# Fitting an antibody around a tryptophan loop

A tryptophan sits on a loop of the target, an NAD(P)-binding domain-containing protein from leotiomyceta. It lies between a tyrosine and an aspartate, near helices that carry both charged and hydrophobic side chains. The binder is an antibody Fv, numbered sequentially along each chain rather than by an antibody convention. All structures and binding effects here come from computation, not experiment.

Target: MLVLVTGVTGNLGLHLIESLSSRGHKVRGLGRSPDKLTEEQRSKLESFVEIQNYWDVDALDRACNGVDAVICAYAGTPVMHLDAQLLLLRTAERAGISRFLAASWNCDWRQL

Starting antibody: VH: QVQLQQSGAELVKPGASVKLSCKASGYISTNNVANWVRQRPEQGLEWIGWIIPRYDFTQYNEKFKGKATLTTDTSSSTAYMQLSRLTSEDSAVYFCARVVPSEYEYYWGQGTLVTVSA VL: DIVMTQSPATLSVTPGDRVSLSCRASQSIDNDLHWYQQKSHESPRLLIKYANQRLSGIPSRFSGSGSGSDFTLSINSVEPEDVGVYYCQNTYSIPITFGAGTKLELK

Predicted complex (target, then binder):
Amino acid sequence: MLVLVTGVTGNLGLHLIESLSSRGHKVRGLGRSPDKLTEEQRSKLESFVEIQNYWDVDALDRACNGVDAVICAYAGTPVMHLDAQLLLLRTAERAGISRFLAASWNCDWRQL
Amino acid sequence: QVQLQQSGAELVKPGASVKLSCKASGYISTNNVANWVRQRPEQGLEWIGWIIPRYDFTQYNEKFKGKATLTTDTSSSTAYMQLSRLTSEDSAVYFCARVVPSEYEYYWGQGTLVTVSA
Amino acid sequence: DIVMTQSPATLSVTPGDRVSLSCRASQSIDNDLHWYQQKSHESPRLLIKYANQRLSGIPSRFSGSGSGSDFTLSINSVEPEDVGVYYCQNTYSIPITFGAGTKLELK
């Protein structure tokens, strides 16, 4: 599968690159700076989509294009996670992606 | 050369509602966010909320929930803000600002004066 | 909400002075801090984005520095047209918040 991982340069995102790649999945990264990844880590990505802020919908649409599943691994405060997760979820819905996982799943997204 | 044209000044009575508009003249990327900001006399800038037209996605400052309602008409490149149950405390200049994320470029309208007077 | 505290409230200057305007966030906001200038009867104008990135068309006498919670706007040689109010803006999280402003005026 092609799996989009947001927050890909964060601690959880780095772990997901290794875990998913070792199981034969292709990984697309979404984050602020690819330079935070080592050359080895970047080589494990199918591609990296740069995004400066969570509301850049062109970047979100590019990130979700052709993707089978999304893992939302944003770092930050719970409020910032919820805002970014909601917009990403709406992007995934528009793209017809049915497999969405929030790494900080202790937030109830349905309240929105 | 994008300019944001805001609707004209409003003089209204307490309890009324008003709908302000902000139209982009010229091309602006559909990947923009329309912000609304209030500036009351002798006070600074207060963020009211924003709308992302492509997703019809809104977020509000909690103090303006129930006061402000943000909408868009993408066919005319116009953003709207309705202000409800106005009081004299709502007398202010209301700015719209559109932000294009790829370069973090801002476009500001000229502001709309709303005066609430008995 | 993230509170943005600007100091001083007013700064009286002579053309040619070097000045620094302070902005402090109530928590770390990384570099999601932007500086605006507002002249009398005008809309705000963005000067500096992401703490230190000067926008095209902004004079080189303006510069920004800092990260985390302490930020500075510097004007290395004030000109008469720089009179106005300067605001810092947090975009790290909603609600987006502004400082109360620093008024720059001529002596």
């Amino acid at each position: 599968m092609l799996v989009l991982v947001t927050g890909v340069t964060g601690n959880l995102g780095l772990h997901l690159i290794e875990s998913l790649s070792s199981r034969g999945h292709k990984v697309r990264g979404l984050g602020r700076s690819p330079d935070k990844l080592t050359e080895e880590q970047r080589s494990k990505l199918e591609s990296f989509v740069e995004i400066q802020n969570y509301w850049d919908v062109d970047a979100l649409d590019r990130a979700c294009n052709g993707v089978d599943a999304v893992i939302c691994a944003y770092a930050g405060t719970p409020v910032m996670h919820l805002d970014a997760q909601l917009l990403l979820l709406r992007t995934a819905e528009r793209a017809g992606i049915s497999r969405f996982l929030a790494a900080s799943w202790n937030c109830d997204w349905r309240q929105l | 050369q994008v300019q944001l044209q805001q609707s004209g000044a409003e003089l209204v009575k307490p309890g009324a509602s008003v709908k302000l508009s902000c139209k982009a003249s010229g091309y602006i990327s559909t990947n923009n966010v329309a912000n609304w900001v209030r500036q009351r006399p002798e006070q600074g800038l207060e963020w009211i909320g924003w709308i992302i037209p492509r997703y019809d996605f809104t977020q509000y400052n909690e103090k303006f929930k129930g006061k402000a309602t943000l909408t868009t008409d993408t066919s005319s490149s116009t953003a709207y803000m309705q202000l409800s149950r106005l009081t004299s405390e709502d007398s202010a200049v209301y700015f719209c600002a559109r932000v294009v994320p790829s370069e973090y470029e801002y476009y500001w309208g000229q502001g709309t004066l709303v005066t609430v007077s008995a | 909400d993230i509170v943005m505290t600007q100091s001083p409230a007013t700064l009286s200057v002579t053309p040619g002075d070097r000045v620094s305007l302070s902005c402090r966030a109530s928590q770390s906001i990384d570099n999601d801090l932007h500086w605006y200038q507002q002249k009398s009867h005008e809309s705000p104008r963005l000067l500096i984005k992401y703490a230190n990135q000067r926008l095209s068309g902004i004079p080189s006498r303006f510069s920004g520095s800092g990260s985390g919670s302490d930020f500075t706007l510097s004007i290395n040689s004030v000109e008469p047209e720089d009179v106005g109010v300067y605001y810092c803006q947090n975009t790290y999280s909603i609600p987006i918040t502004f400082g109360a402003g620093t008024k720059l005026e001529l002596k």

In the starting model, heavy-chain Val33, Trp50, Val99, Pro101 and Tyr104 surround the target's Trp55. The heavy chain's second binding loop, CDR-H2, lies against the helices, while the light chain reaches the target's Arg32, Gln52 and Asn53. Each trial alters the baseline, the best design so far.

## Trial 1: heavy-chain Ser29Tyr/Asn31Val/Tyr55Phe/Ser102Asn

This combination is predicted to bind far more weakly and is dropped. No reliable pose emerges. Valine cannot replace heavy-chain Asn31's side-chain hydrogen bonds to the target's Asp56 and Asp58, and phenylalanine lacks the hydroxyl that Tyr55 offers target Asp61 and Thr91. Either loss could matter.

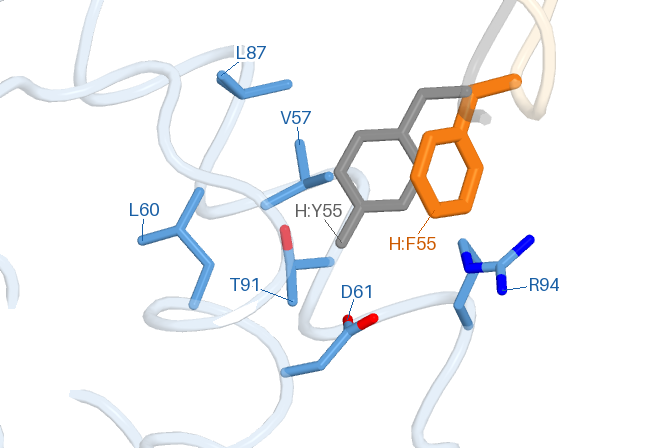
Heavy-chain Tyr55Phe laid onto the earlier pose near target Asp61 and Thr91, with the old side chain gray, the new one orange and target residues blue. Dashes in these pictures mark polar contacts in a single prediction; the text goes by what most predictions agree on, which may be fewer bonds.

## Trial 2: heavy-chain Asn31Gly/Arg54Asp

Predicted binding is much weaker with this pair, and the model finds no convincing placement. Glycine removes the amide at heavy-chain 31, while aspartate puts a negative charge where Arg54 formed salt bridges with the target's Asp58 and Asp61. Repulsion plausibly contributes. The baseline stays.

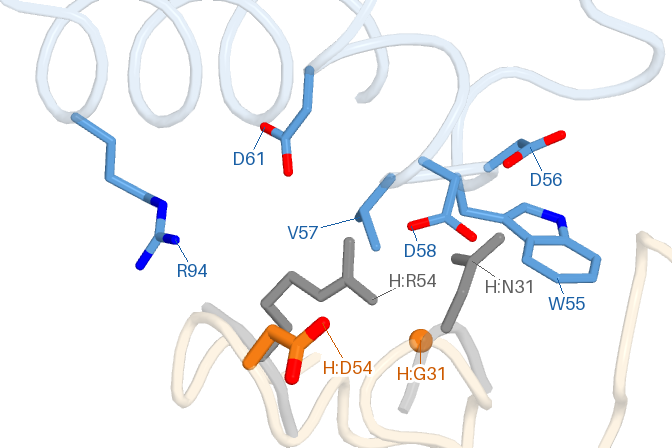
Heavy-chain Asn31Gly/Arg54Asp overlaid on the earlier pose, beside target Asp56, Asp58 and Asp61.

## Trial 3: heavy-chain Ser29Asn/Tyr55Val/Val99Ile/Pro101Leu

These swaps are predicted to bind far more weakly than the baseline and are discarded. With the pose uncertain, we can only infer causes. Valine at heavy-chain 55 is probably too short to span the target's Val57, Leu87, Thr91 and Arg94, and larger residues at heavy-chain 99 and 101 may crowd target Trp55.

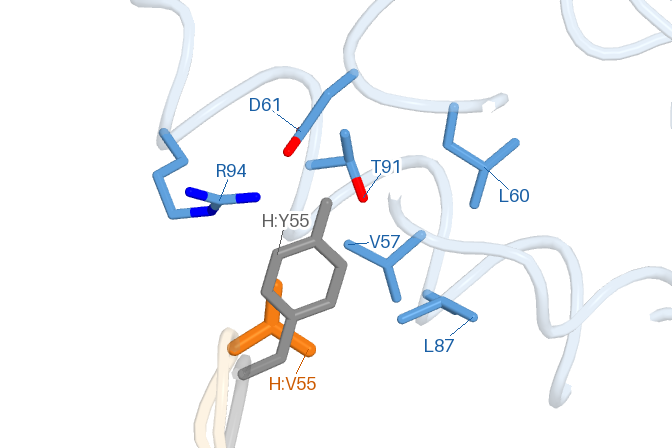
Heavy-chain Tyr55Val with target Val57, Leu87, Thr91 and Arg94.

## Trial 4: light-chain Tyr50Asn

On its own, Tyr50Asn is predicted to weaken binding greatly, so tyrosine stays. In CDR-L2 it rests against the target's Gln52 and hydrogen-bonds to Asn53. Asparagine is also polar but lacks the ring's reach and surface, which may be why no dependable pose remains.

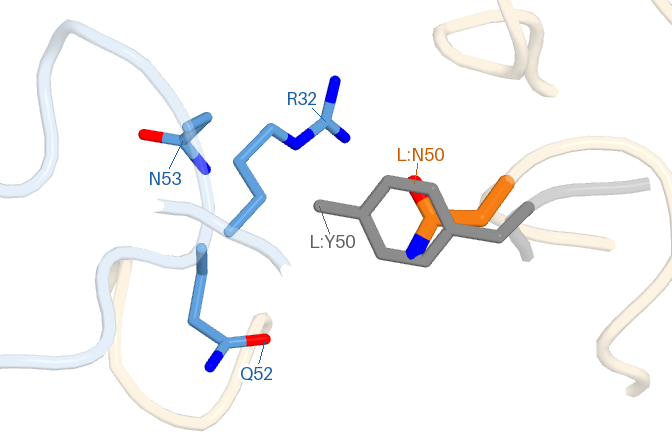
Light-chain Tyr50Asn near target Gln52 and Asn53.

## Trial 5: heavy-chain Arg54Ser/Tyr55Arg/Val100Thr and light-chain Tyr92Val

Together these are predicted to bind more tightly, and they become the baseline. Heavy-chain Ser54 gives up arginine's salt bridges and makes a backbone hydrogen bond to the target's Arg94. Heavy-chain Arg55 takes over the bridge to target Asp61, keeps the hydrogen bond to Thr91, and lies along Val57, Leu87, Arg90 and Arg94. Its long stem and charged tip seem suited to this mixed surface, despite Arg94's like charge.

Heavy-chain Thr100 makes no lasting contact, and light-chain Val92 only grazes target Met80. No single swap can be credited from this trial.

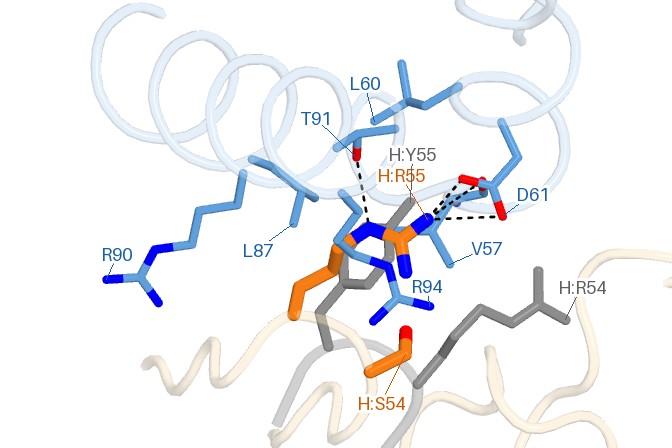
Heavy-chain Arg54Ser/Tyr55Arg among target Val57, Asp61, Arg90, Thr91 and Arg94.

## Trial 6: light-chain Asp30Tyr/Ile96Phe

Tighter binding is predicted for this pair, which is carried forward. Light-chain 30 loses its salt bridge to the target's Arg32, and Phe96 only brushes target Tyr54 and Trp55. These contacts do not explain the gain.

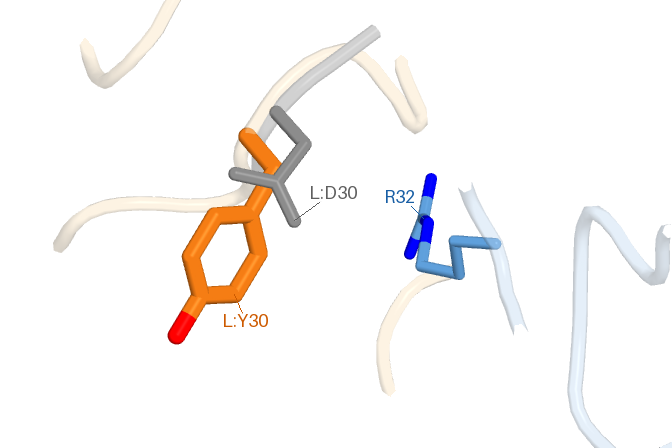
Light-chain Asp30Tyr beside target Arg32.

## Trial 7: heavy-chain Tyr106Ile

Tyr106Ile is predicted to bind more tightly and joins the baseline. Neither side chain at this CDR-H3 position holds a contact with the target, so the effect is probably indirect. Light-chain Asn31 and Asp32 gain hydrogen bonds to target Gln52, and light-chain Thr91 gains a backbone bond to Trp55, while heavy-chain Ser102 loses its bond to target Asp56.

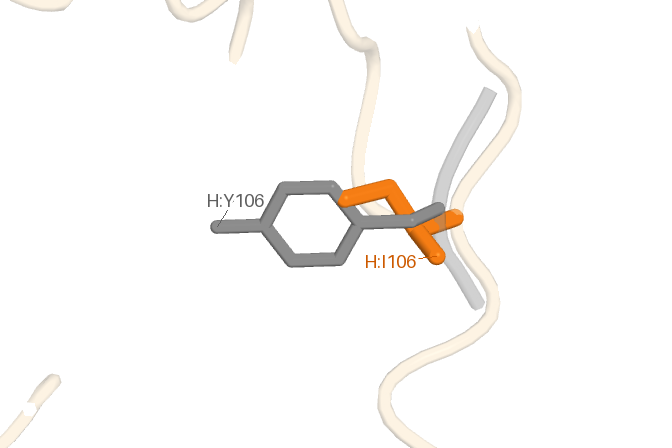
Heavy-chain Tyr106Ile, with no target residue close enough to draw.

## Trial 8: heavy-chain Asn31Ser/Ser102Asp and light-chain Tyr30Ile/Phe96Val

The variant is predicted to bind much more weakly and is set aside, with no trustworthy pose. Heavy-chain Asn31 and Ser102 both hydrogen-bond to the target's Asp58 in the baseline; shortening one and making the other acidic probably suits that patch poorly. The light-chain swaps also remove rings that by now rest on target Arg32 and Trp55.

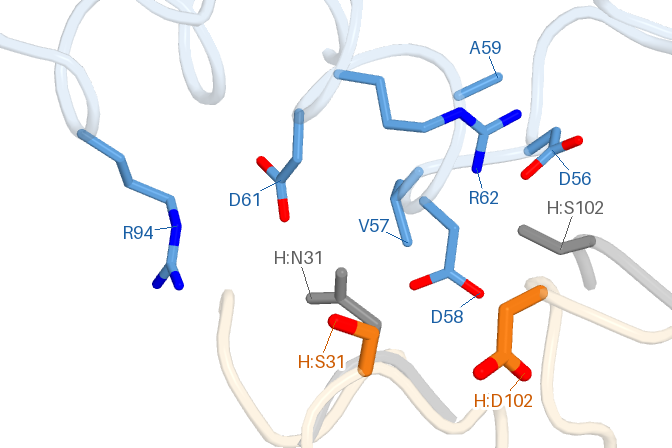
Heavy-chain Asn31Ser/Ser102Asp overlaid on the earlier pose, near target Asp56, Asp58 and Asp61.

## Trial 9: heavy-chain Arg55Tyr

With tyrosine restored, the antibody is predicted to bind more weakly, so arginine stays. Tyrosine covers much the same surface and hydrogen-bonds to the target's Asp61 and Thr91, but forms neither the salt bridge nor the bond to Val57's backbone. This isolated swap suggests that arginine's charged tip adds something beyond packing.

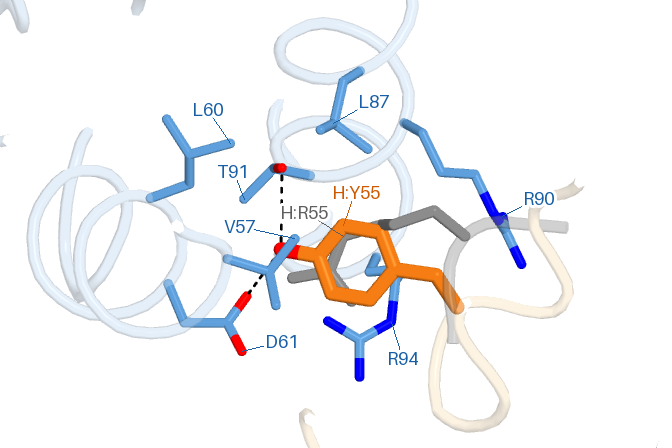
Heavy-chain Arg55Tyr with target Val57, Asp61 and Thr91.

## Trial 10: light-chain Tyr30Arg/Asp32Asn/Ser93Tyr/Phe96Ile

This set is predicted to bind more tightly and becomes the baseline. In CDR-L3, where serine hardly reached the target's Tyr54, Tyr93 packs against target Tyr54, Val79 and Met80 and hydrogen-bonds to Asp83. A ring tipped with a hydroxyl fits such a hydrophobic patch with an acidic edge.

Light-chain Asn32 gives up a salt bridge to target Arg32 and bonds to Asn53 and the Gln52 backbone. Light-chain Arg30 lies against target Arg32 despite their like charges, and Ile96 loses touch with target Trp55. The gain belongs to the group.

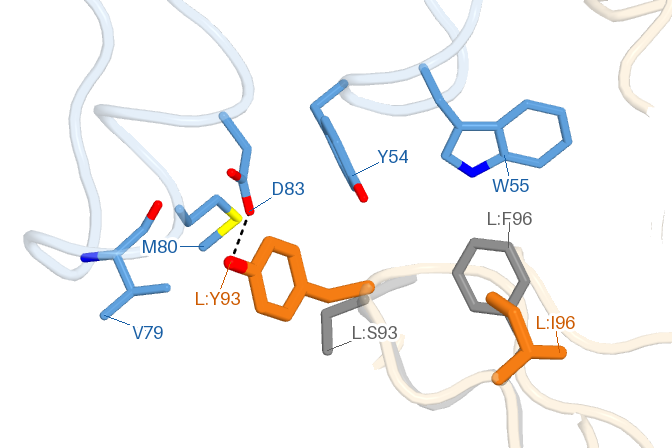
Light-chain Ser93Tyr/Phe96Ile with target Tyr54, Trp55, Val79, Met80 and Asp83.

## Trial 11: heavy-chain Val33Ala/Pro101Ile and light-chain Tyr50Arg/Tyr93Lys

Far weaker binding is predicted, leaving the baseline unchanged. The pose moves: heavy-chain Ala33 no longer holds the target's Trp55, and Ile101 loses target Asp58. Light-chain Arg50 scarcely meets target Gln52, while Lys93 abandons the patch around target Met80. Several packing losses probably add up.

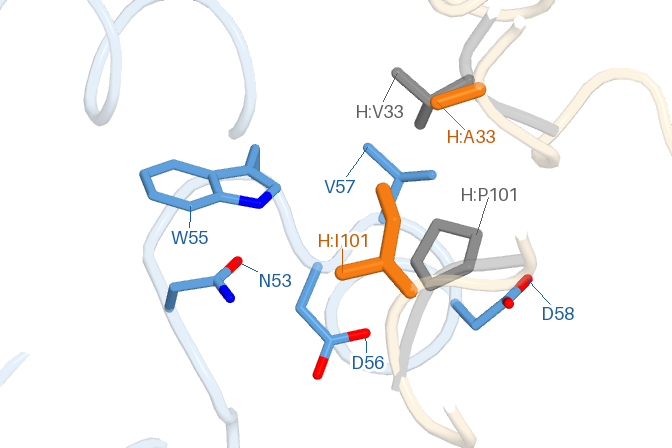
Heavy-chain Val33Ala/Pro101Ile around target Trp55, Asp56 and Asp58.

## Trial 12: heavy-chain Asn31Gly/Ile52Leu/Pro101Ala/Ser102Gly

These swaps are predicted to weaken binding sharply and are not kept. The model cannot place the antibody reliably. The glycines remove side chains that hydrogen-bond to the target's Asp56, Asp58 and Asp61, and replacing Pro101 may loosen CDR-H3. Leucine also reshapes a residue that touches target Val57 and Leu87.

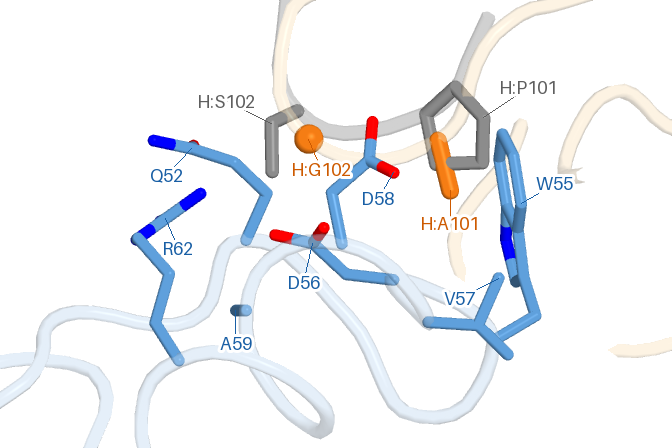
Heavy-chain Pro101Ala/Ser102Gly overlaid on the earlier pose, beside target Trp55, Asp56 and Asp58.

## Trial 13: heavy-chain Val33Thr/Asp56Arg

The pair is predicted to bind far more weakly and is dropped. Threonine is about valine's size but polar, and both it and heavy-chain Val99 lose contact with the target's Trp55. Heavy-chain Arg56 retains the backbone bond to target Arg90, though it brings positive charge near an arginine. Heavy-chain Gln59 also loses its bonds to target Tyr54 and Asp83.

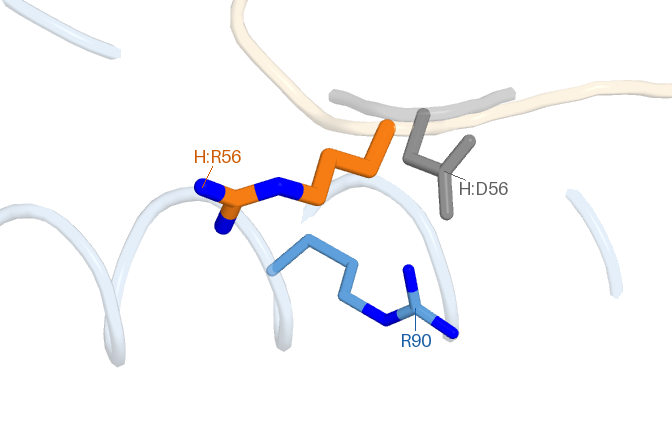
Heavy-chain Asp56Arg beside target Arg90.

## Trial 14: heavy-chain Phe57Trp and light-chain Tyr93Pro

Predicted binding is much weaker here, and the baseline stands. Heavy-chain Trp57 leaves the target's Leu86 and reaches Val57, Arg90 and Arg94, but the pose shifts and heavy-chain Asn31 loses target Val57 and Asp61. Light-chain Pro93 keeps only target Val79. A wider reach at one position does not ensure a better fit.

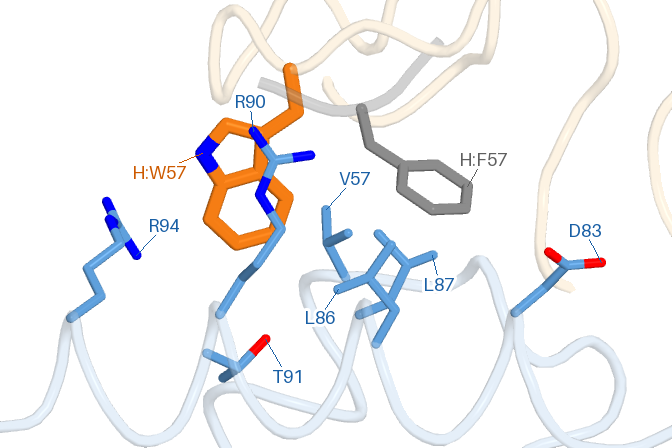
Heavy-chain Phe57Trp among target Val57, Leu86, Leu87, Arg90 and Arg94.

## Trial 15: light-chain Arg30Tyr

Arg30Tyr is predicted to bind far more weakly, so arginine remains. Tyrosine still touches the target's Arg32 and removes a like-charge pairing, yet light-chain Tyr93 loses target Met80 and Asp83. Tyrosine at light-chain 30 served in earlier baselines, so the preference probably depends on neighboring residues; the local contact does not explain it.

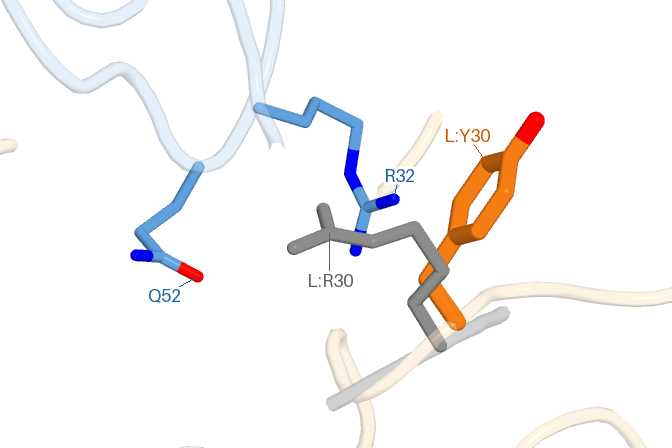
Light-chain Arg30Tyr near target Arg32 and Gln52.

## Trial 16: heavy-chain Asn31Tyr/Gln59Tyr

With these two tyrosines, the antibody is predicted to bind much more weakly, and neither is kept. Heavy-chain Tyr31 retains a hydrogen bond to the target's Asp61 but not to Asp58. Heavy-chain Tyr59 loses glutamine's bonds to target Tyr54 and Asp83. The smaller amides seem better shaped to bridge two partners.

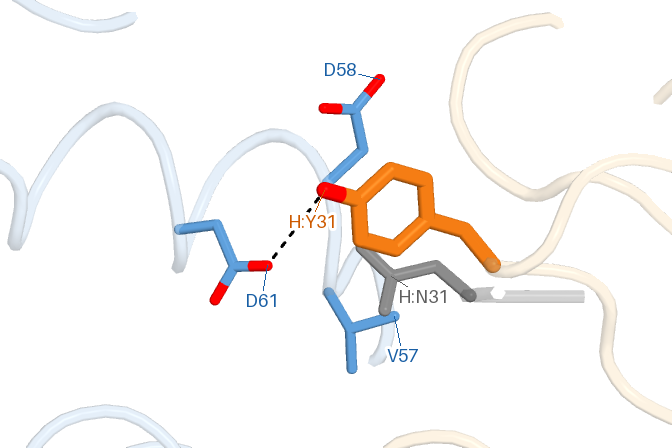
Heavy-chain Asn31Tyr with target Val57, Asp58 and Asp61.

## Trial 17: heavy-chain Arg55Pro and light-chain Asn31Gly

This variant is predicted to bind far more weakly and is discarded, again without a credible pose. Proline removes the salt bridge to the target's Asp61, cannot match arginine's reach and may distort CDR-H2. Light-chain Asn31 only skims target Gln52, making proline the likelier cause.

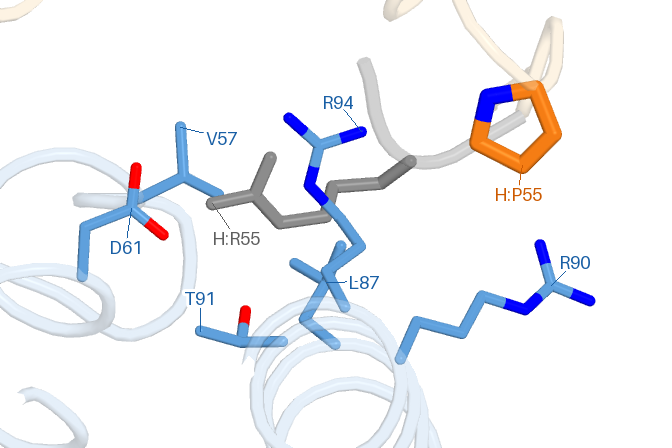
Heavy-chain Arg55Pro overlaid on the earlier pose, near target Asp61, Leu87 and Thr91.

## Trial 18: heavy-chain Pro101Leu and light-chain Ile94Pro

Much weaker binding is predicted, and the baseline holds. Heavy-chain Leu101 keeps the target's Trp55 and Asp56 but loses Asp58. Light-chain Pro94 and heavy-chain Phe57 and Gln59 now touch target Trp55, while heavy-chain Val33 and Val99 let go, suggesting a less suitable arrangement around the ring.

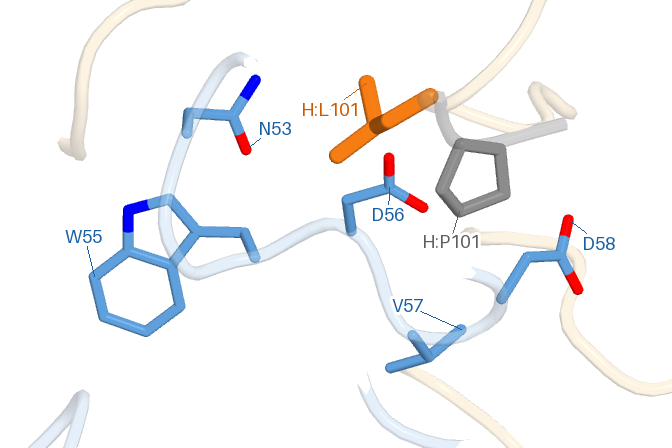
Heavy-chain Pro101Leu beside target Trp55, Asp56 and Asp58.

## The resulting design

The best design comes from trial 10 and is predicted to bind far more tightly than the start, with a confidently modelled interface. It carries heavy-chain Arg54Ser/Tyr55Arg/Val100Thr/Tyr106Ile and light-chain Asp30Arg/Asp32Asn/Tyr92Val/Ser93Tyr.

Final antibody: VH: QVQLQQSGAELVKPGASVKLSCKASGYISTNNVANWVRQRPEQGLEWIGWIIPSRDFTQYNEKFKGKATLTTDTSSSTAYMQLSRLTSEDSAVYFCARVTPSEYEIYWGQGTLVTVSA VL: DIVMTQSPATLSVTPGDRVSLSCRASQSIRNNLHWYQQKSHESPRLLIKYANQRLSGIPSRFSGSGSGSDFTLSINSVEPEDVGVYYCQNTVYIPITFGAGTKLELK

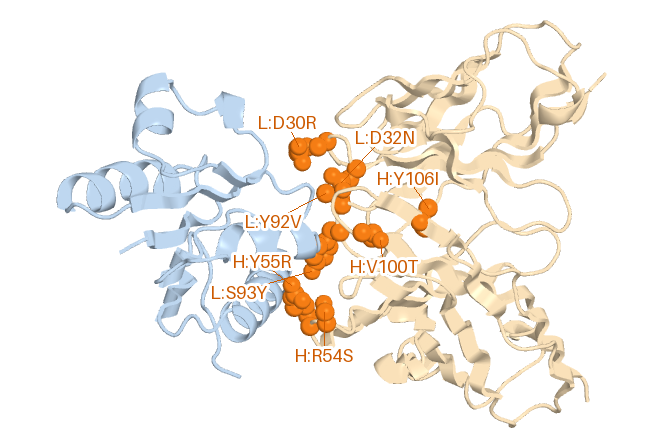
The final complex, with the target pale blue, the antibody pale orange and side chains that differ from the start as orange spheres.

## What this target wants

The predictions favor enclosing the target's Trp55 with heavy-chain Val33, Trp50, Val99, Pro101 and Tyr104. Target Asp56, Asp58 and Asp61 suit compact hydrogen-bond donors, heavy-chain Asn31 and Ser102, together with arginine at heavy-chain 55. Hydrophobic heavy-chain Ile52 and Phe57 cover target Val57, Leu86 and Leu87, while the amide of heavy-chain Gln59 links target Tyr54 and Asp83.

In the light chain, the models favor tyrosine at 50 against target Gln52, tyrosine at 93 over target Val79 and Met80, and, in this setting, arginine at 30.

They argue against acidic residues facing the target's aspartates, short nonpolar residues at heavy-chain 55, and changes to the close packing around target Trp55. These warnings rest on combined swaps, so they are less certain than the preferences tested singly, at heavy-chain 55 (arginine over tyrosine) and 106 (isoleucine over tyrosine) and at light-chain 30 and 50.